Student: A tyrosine on one of the target's strands lies where two of the binder's helices make contact. The target is ribosome-binding factor A from Atribacterota, and the binder is an 89-residue minibinder with three helices.

Target sequence: MKEQRVERVAELIKREVSIILLSRVRDPRLKRFTITRVKVSQDLRQAKVFIYFPEGDKEEKYQALQKATGFIKSELALRLRIKFMPEIVFVIDDTMEKAFQVVELLNQMERKEDGSEKGDN

Starting design: DEEEEELLEIYQLYNREDFEEIIEAIKRIEKLLKRFRRSGGDKEGRRDYRRLLRRAKRELESKIAEIAEALKEDEEEDRSAERILRRFR

Co-folded model of the target and the binder:
């Protein structure tokens, strides 16, 4: 089934990209990272690799990833031995930022509601 | 094999599965917000949705804190992981 194959390819990419970044990429901007998920398209032509950086400037991290993409793709091709290597697209994972934004939105709603409507909450 | 176990431990430090929990918590809050907006002027309905939203917020905050704490622990272990990886270059 294509979905099982997609999931297996995503898992392999997640594992191997982390190893390549740790062992083969020397850019100090790319040292502190977490790969959070990999999404492979149904046609196996693209793989989005989501990477979270807890510290540092996100634009700087993104630029460093873009410079390293060709090398990482070459290393993956050697390791995975898959017939069609998907295009690797790195995405900065913004899940934590979105989570903080949602919490702040809810805090603002509570302050506004408390000021206009006093009740058990 | 000791080398394979070390690589597996390093892999686990740099890969996380728990960000999906944050994504799902956000989705639940988004659904509650839609229902809250649809409740209109029903005071009892809006009060119920406010209570659910506060609870969902606290659960999201707890998950954020858990991940933030885990990432601080991984930062301290990063130096050890780099020493191990030098041996495999």
């Amino acid at each position: 089934m294509k979905e099982q194959r997609v999931e297996r390819v995503a898992e392999l990419i997640k594992r191997e990209v982390s190893i390549i970044l740790l062992s083969r990429v020397r850019d100090p901007r790319l040292k502190r990272f977490t790969i959070t998920r990999v999404k492979v398209s149904q046609d196996l032509r693209q793989a989005k690799v989501f990477i979270y950086f807890p510290e540092g400037d996100k634009e700087e991290k993104y630029q460093a990833l873009q410079k390293a993409t060709g090398f990482i793709k070459s290393e993956l091709a050697l390791r995975l031995r898959i017939k069609f290597m998907p295009e690797i697209v790195f995405v900065i994972d913004d899940t934590m930022e979105k989570a903080f934004q949602v919490v702040e939105l809810l805090n603002q709603m509570e302050r506004k509601e408390d000021g206009s409507e006093k009740g058990d909450n | 094999d000791e080398e394979e176990e070390e690589l597996l431990e390093i892999y686990q430090l740099y890969n996380r599965e728990d960000f999906e929990e944050i994504i799902e918590a956000i989705k639940r809050i988004e659904k509650l917000l839609k229902r809250f907006r649809r409740s209109g002027g029903d005071k009892e309905g809006r009060r119920d949705y406010r209570r659910l939203l506060r609870r969902a917020k606290r659960e999201l905050e707890s998950k954020i804190a858990e991940i933030a704490e885990a990432l601080k622990e991984d930062e301290e272990e990063d130096r050890s992981a780099e020493r191990i990886l030098r041996r495999f270059r």

Tutor: That tyrosine is Y52. The binder also meets the target's strand around I35, the helix carrying K14 and L22, and the helical stretch from T95 to E117. All structures and binding effects here are computed predictions, not laboratory measurements. Each step changes binder residues in the baseline, the best design so far.

Student: The first step is I26Y/E75R. In helix 2, I26 rests against target K98, A99 and V102; in helix 3, E75 meets target R32 and lies near E55. What happens?

Tutor: A large predicted loss, with no reliable placement of the binder. Tyrosine may be too bulky against that helix, or arginine may be repelled by target R32.

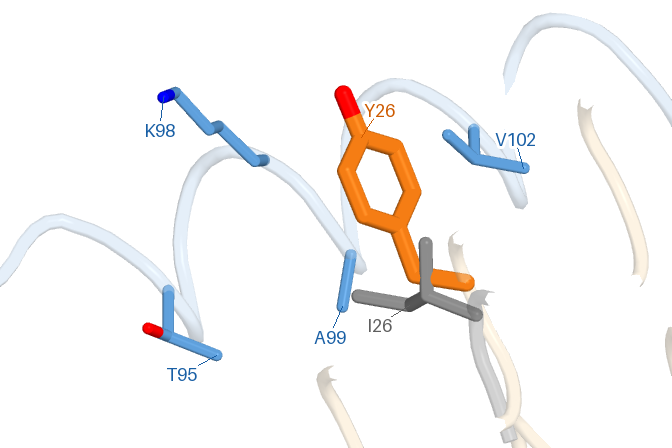
I26Y beside target K98, A99 and V102, with the old side chain gray, the new one orange and target residues blue. Here and below, any dashes link polar atoms that lie close in one sampled model; the text counts only contacts that most of the models share.

Student: What about D78P/L85F, both in helix 3? D78 grazes target R32, and L85 touches target L22.

Tutor: The prediction hardly moves, so the baseline stays. F85 still meets L22 and P78 has no lasting contact, suggesting that the larger ring fits but adds little.

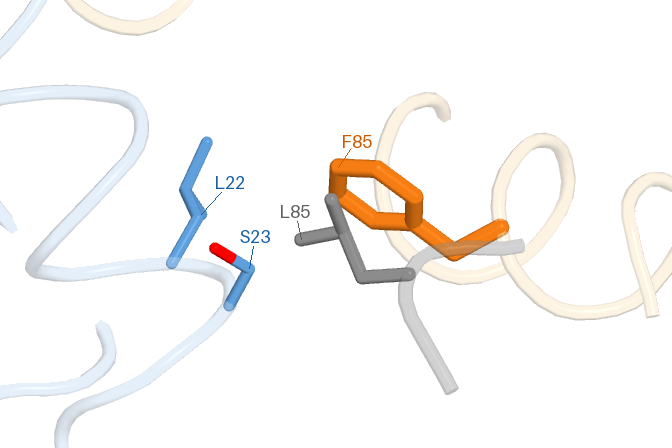
L85F near target L22 and S23.

Student: Next is Y14F/K57F. Y14, in helix 1, touches target L22 and F33 and shares a backbone hydrogen bond with I35. K57, in helix 3, lies against target V103 and L106, hydrogen-bonds to N107 and forms a salt bridge with E110.

Tutor: The predicted loss is large, and no dependable complex emerges. Phenylalanine cannot make the lysine's polar bonds, a plausible cause, though the missing tyrosine hydroxyl could also matter.

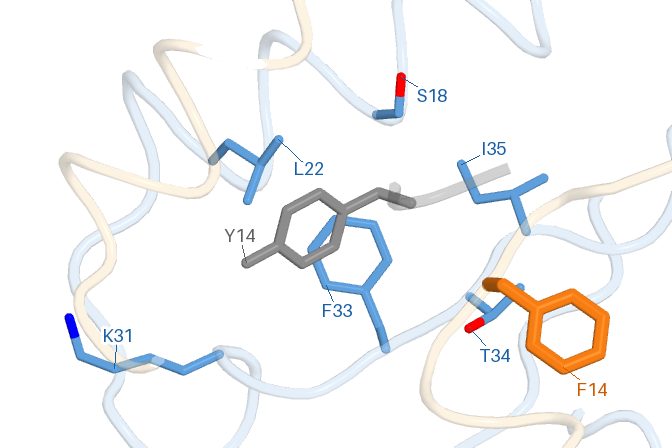
Y14F overlaid on the baseline pose, near target L22, F33 and I35.

Student: K57H/L60R changes that same lysine along with nearby L60, which touches target A99, V102 and V103. How does it fare?

Tutor: It brings a large predicted loss, leaving the binder's position uncertain. Arginine probably puts a charge on a nonpolar patch, and histidine may not reach target E110.

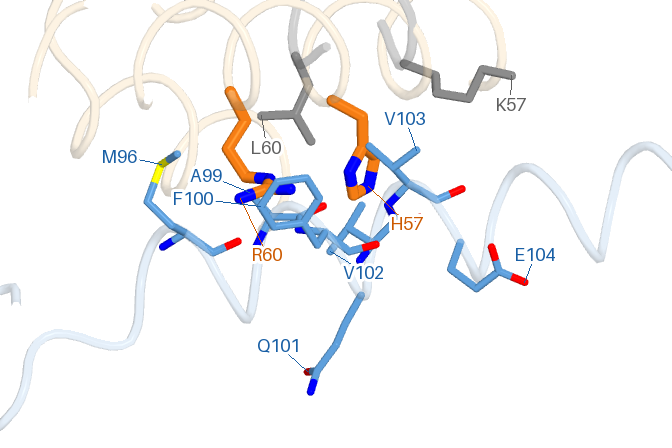
K57H/L60R overlaid on the baseline pose, near target A99, V102 and V103.

Student: And Y11L/F19L? Y11, in helix 1, leans on target R15. F19, in helix 2, sits among target T36, Y52, D93, T95 and M96.

Tutor: That is a predicted loss. The binder shifts: L11 meets target S18, L22 and F33, L19 gives up T36 and D93, and binder Y14 loses its backbone bond. Leucine may fill the space at 19 less fully, but either change could cause the shift.

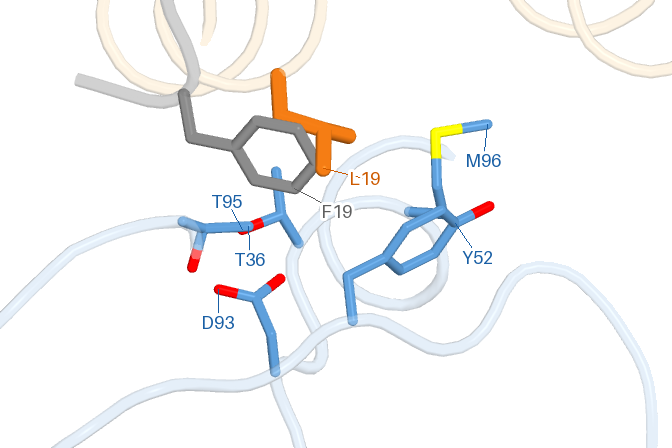
F19L among target T36, Y52, D93, T95 and M96.

Student: Then comes R54K/R89Q. R54, in helix 3, touches target E110. The terminal R89 hydrogen-bonds to the backbone of target S23 and lies against R26.

Tutor: Essentially no predicted difference, so neither is kept. K54 still meets E110, while Q89 only brushes S23. Relief from repulsion by target R26 may offset the lost bond.

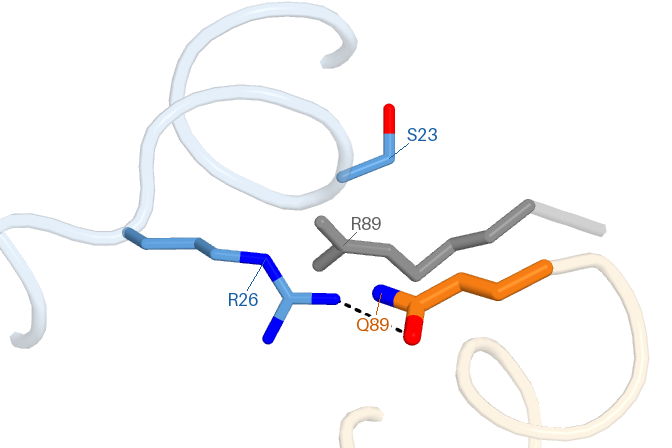
R89Q near target S23 and R26.

Student: What does F19K/K43I do? F19 occupies the patch beside target Y52, while K43, in helix 3, has no regular partner.

Tutor: A large predicted loss follows, with no trustworthy docking. The likelier cause is lysine at 19, since shielding a charge from water is costly.

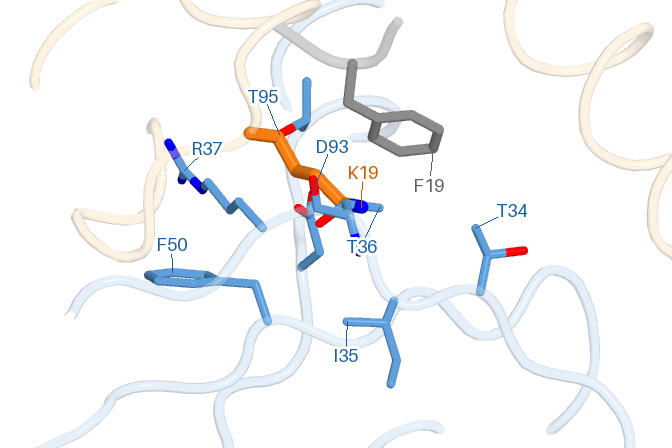
F19K overlaid on the baseline pose, near target T36, D93 and T95.

Student: R16A/F19I changes that phenylalanine and the loop before it. R16 touches target T34 and makes backbone hydrogen bonds with K14 and I35.

Tutor: The result is a predicted loss. In a shifted pose, A16 has no stable contact, I19 keeps only target T95, and binder Y14 leaves target L22 and F33. Both smaller side chains may loosen the hold on the strand.

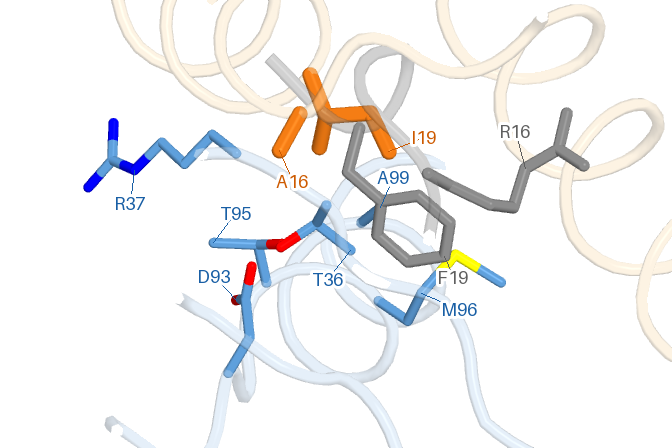
R16A/F19I near target T36, T95 and M96, with the old binder overlaid on the new pose.

Student: How about L33M/R47N? L33, in helix 2, touches target M109; R47, in helix 3, makes no consistent contact.

Tutor: This gives a large predicted loss, and the binder cannot be placed with confidence. The contacts do not explain so large an effect.

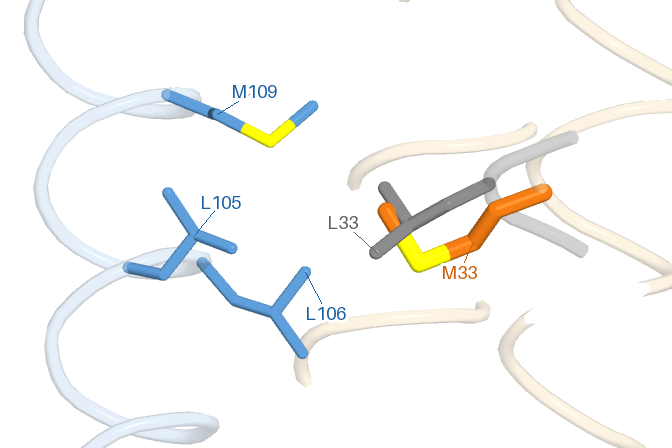
L33M overlaid on the baseline pose, near target L105, L106 and M109.

Student: Next is I23R/D78L. I23, in helix 2, touches target R37 and T95, and D78 grazes target R32.

Tutor: A predicted gain, and both changes enter the baseline. R23 forms a salt bridge with target D93 and hydrogen-bonds to T95 while still lying against it. L78 has no steady partner, and binder R16 loses its bond to target K14. The new polar bonds probably outweigh the nearby positive charge of target R37, though R23 is not tested alone.

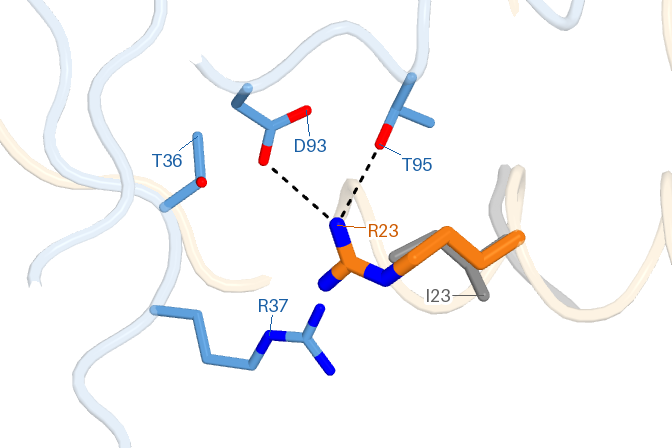
I23R near target R37, D93 and T95.

Student: What of N15I/R16A, both in the loop? N15 touches target K14 and hydrogen-bonds to S18; R16 still holds target T34 and I35.

Tutor: The pair produces a predicted loss. I15 now meets target T34 and A16 meets T36, while binder Y14 parts from target L22 and F33. The loop seems to slip along the strand.

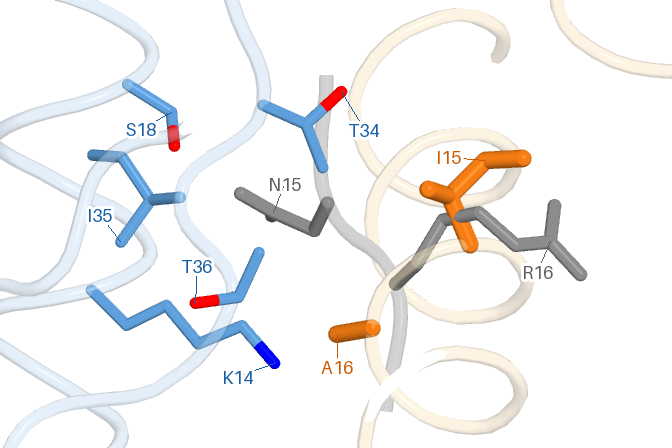
N15I/R16A near target K14, S18, T34, I35 and T36.

Student: And Y11F/E17P? Y11 now touches target R15 and S18. E17, at the start of helix 2, forms a salt bridge with target K14 and sits near E11.

Tutor: There is a predicted loss. F11 retains only S18, P17 meets target T34, and binder Y14 loses its backbone bond. Proline removes the salt bridge and may distort the adjoining loop, although F11 could contribute.

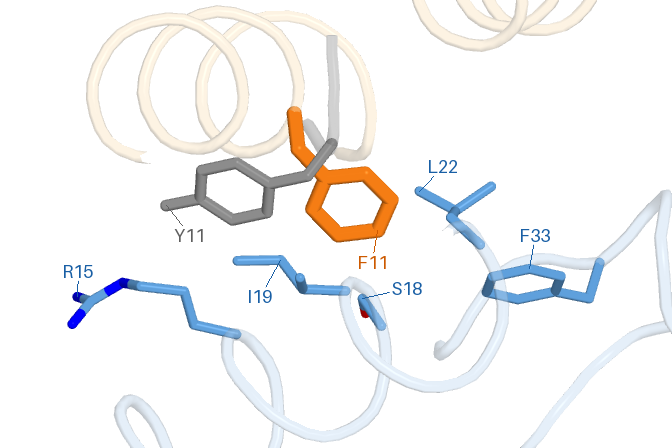
Y11F near target R15, S18 and I19.

Student: R16K/F19L follows. R16 holds target T34 and I35, and F19 here touches target T36, Y52, T95 and M96.

Tutor: It comes out as a predicted loss. K16 sits near the like-charged target K14, L19 loses T95, and binder E17's salt bridge and Y14's backbone bond disappear. Preserving charge and nonpolar character is apparently not enough here.

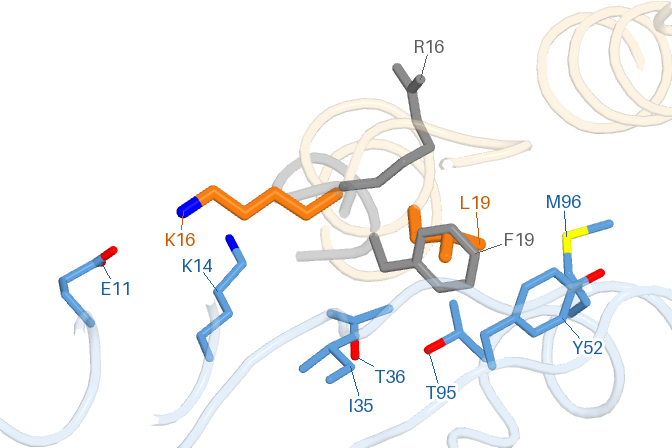
R16K/F19L near target K14, I35, T36, Y52 and M96.

Student: What happens with Y11V/R54K? Y11 touches target R15 and S18, and R54 now only skims target E110.

Tutor: Predicted binding stays about level, and the baseline stands. V11 finds target I19, while K54 still skims E110. Position 11 therefore seems not to require a ring.

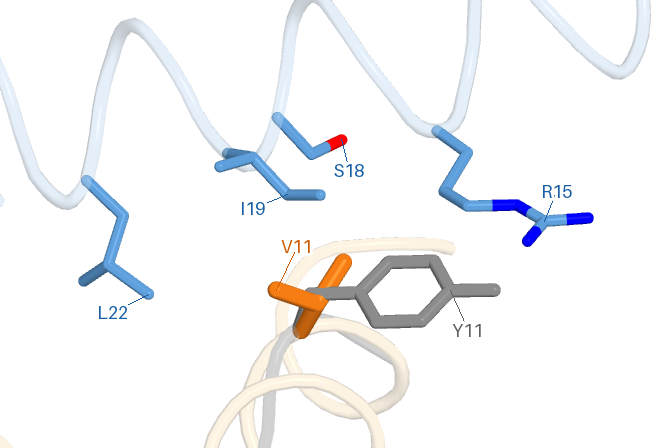
Y11V near target R15, S18, I19 and L22.

Student: Then L53I/I67V, both in helix 3. L53 lightly contacts target L106, and I67 rests on target M96.

Tutor: This step yields a predicted gain and becomes the baseline. I53 settles against L106, while V67 only brushes M96. Elsewhere, binder E4 gains target I19 and S23, though K57 leaves target V103 and L60 leaves A99. The new shapes may seat the helices better, but neither change can take sole credit.

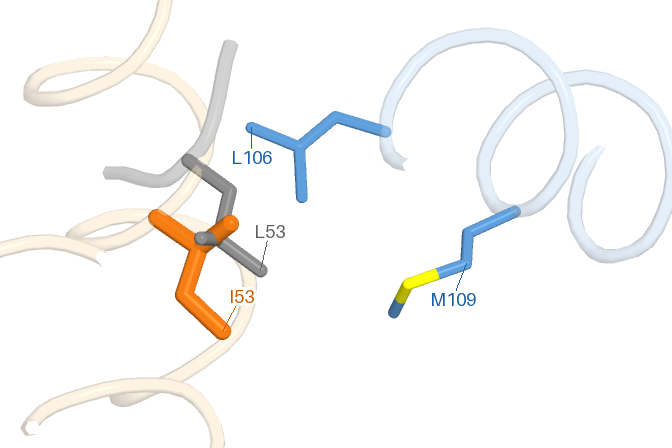
L53I near target L106 and M109.

Student: How does F19R/F88N fare? F19 touches target T36, Y52, D93, T95 and M96; F88, late in helix 3, touches target S23.

Tutor: It suffers a large predicted loss. R19 keeps only T36 and Y52, N88 has no lasting contact, and binder E4 also leaves S23. Again position 19 seems to suit an aromatic ring, though losing F88 may add to the cost.

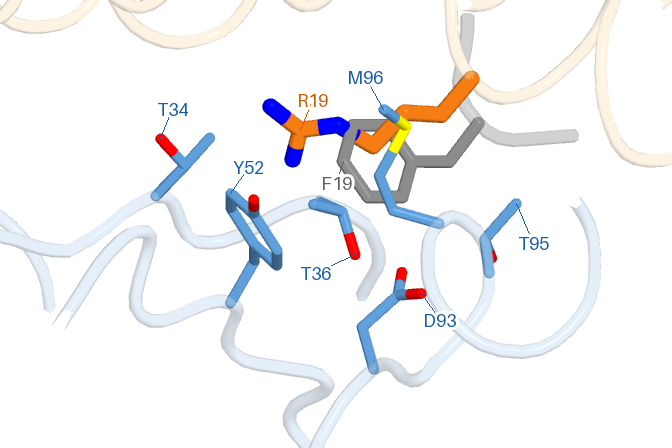
F19R among target T36, Y52, D93, T95 and M96.

Student: And K57L/I64R? K57 touches target L106 and bonds with N107 and E110. I64, further along helix 3, lies against target A99 and F100.

Tutor: The model predicts a large loss. L57 touches target V103 and L106 but lacks the polar bonds. R64 keeps A99 and F100 and adds M96, hydrogen-bonding to its backbone, while binder E4 loses target I19 and S23. The added contacts probably cannot repay a lost salt bridge and a charge in nonpolar surroundings.

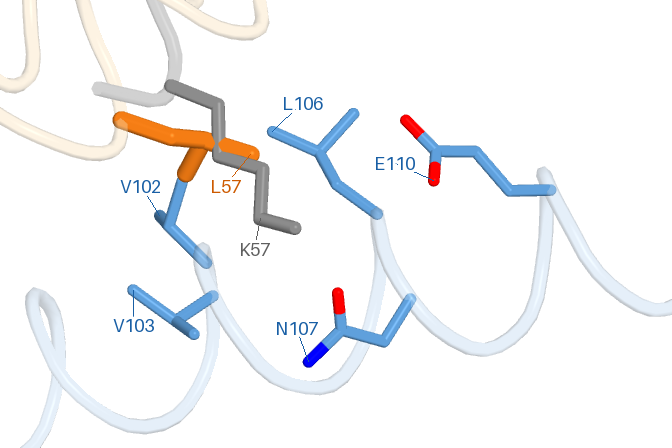
K57L near target V103, L106, N107 and E110.

Student: What about E9L/N15I? E9, in helix 1, has no regular partner; N15 touches target K14 and hydrogen-bonds to S18.

Tutor: The prediction is much the same, so neither is adopted. L9 stays free, I15 touches K14 and S18 without the hydrogen bond, and binder E4 leaves target I19 and S23. This hints that R16A drives the loss in N15I/R16A, although the baselines differ.

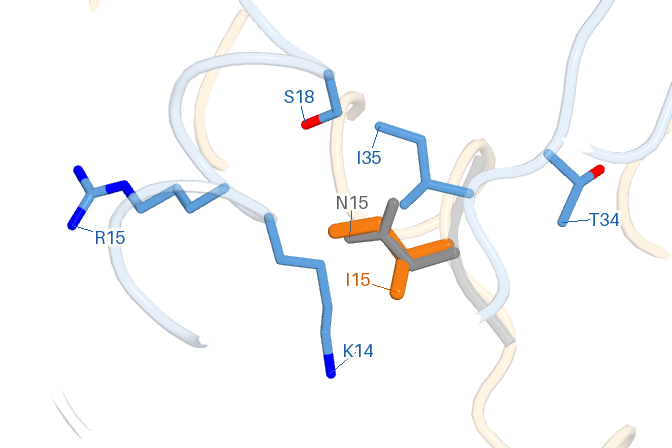
N15I near target K14, S18 and T34.

Student: Which design is best overall?

Tutor: The one carrying I23R/L53I/I67V/D78L, a large predicted gain over the start, with a confidently modelled interface. Its sequence is: DEEEEELLEIYQLYNREDFEEIREAIKRIEKLLKRFRRSGGDKEGRRDYRRLIRRAKRELESKIAEVAEALKEDEEELRSAERILRRFR

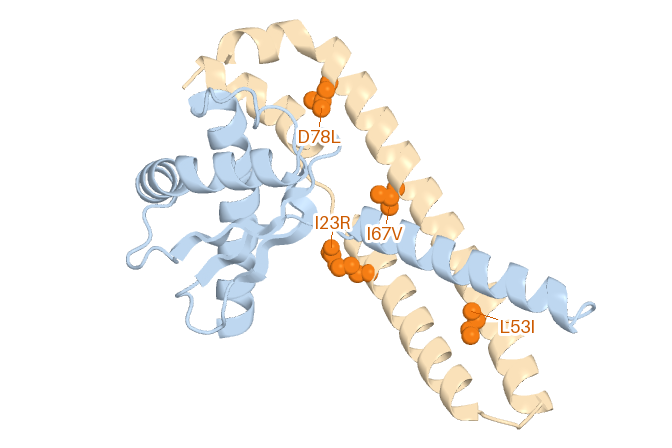
The whole final complex, with the target pale blue, the binder pale orange and side chains that differ from the start as orange spheres.

Student: So what does this target want from a binder?

Tutor: The predictions favor phenylalanine at binder position 19, against target T36, Y52, T95 and M96. Every step replacing it loses, most heavily with charged replacements, though changes always come in pairs and individual roles remain inferences. Beside it, they favor keeping binder Y14 and R16, whose backbones bond to target I35.

Along the target helix from K98 to M109, they favor an aliphatic face, supplied by binder I26, I29, L33, I53, L60 and I64. Around that face they favor matched charges: binder R23 with target D93, K57 with target E110, and E17 with target K14.

Binder positions 11, 15, 54, 78, 85 and 89 appear to tolerate some variation. The predictions argue against positive charge at 19, 60 or 64, a bulky ring at 26, proline at 17, and replacing R16 or K57, and they suggest caution with even a mild swap at 33.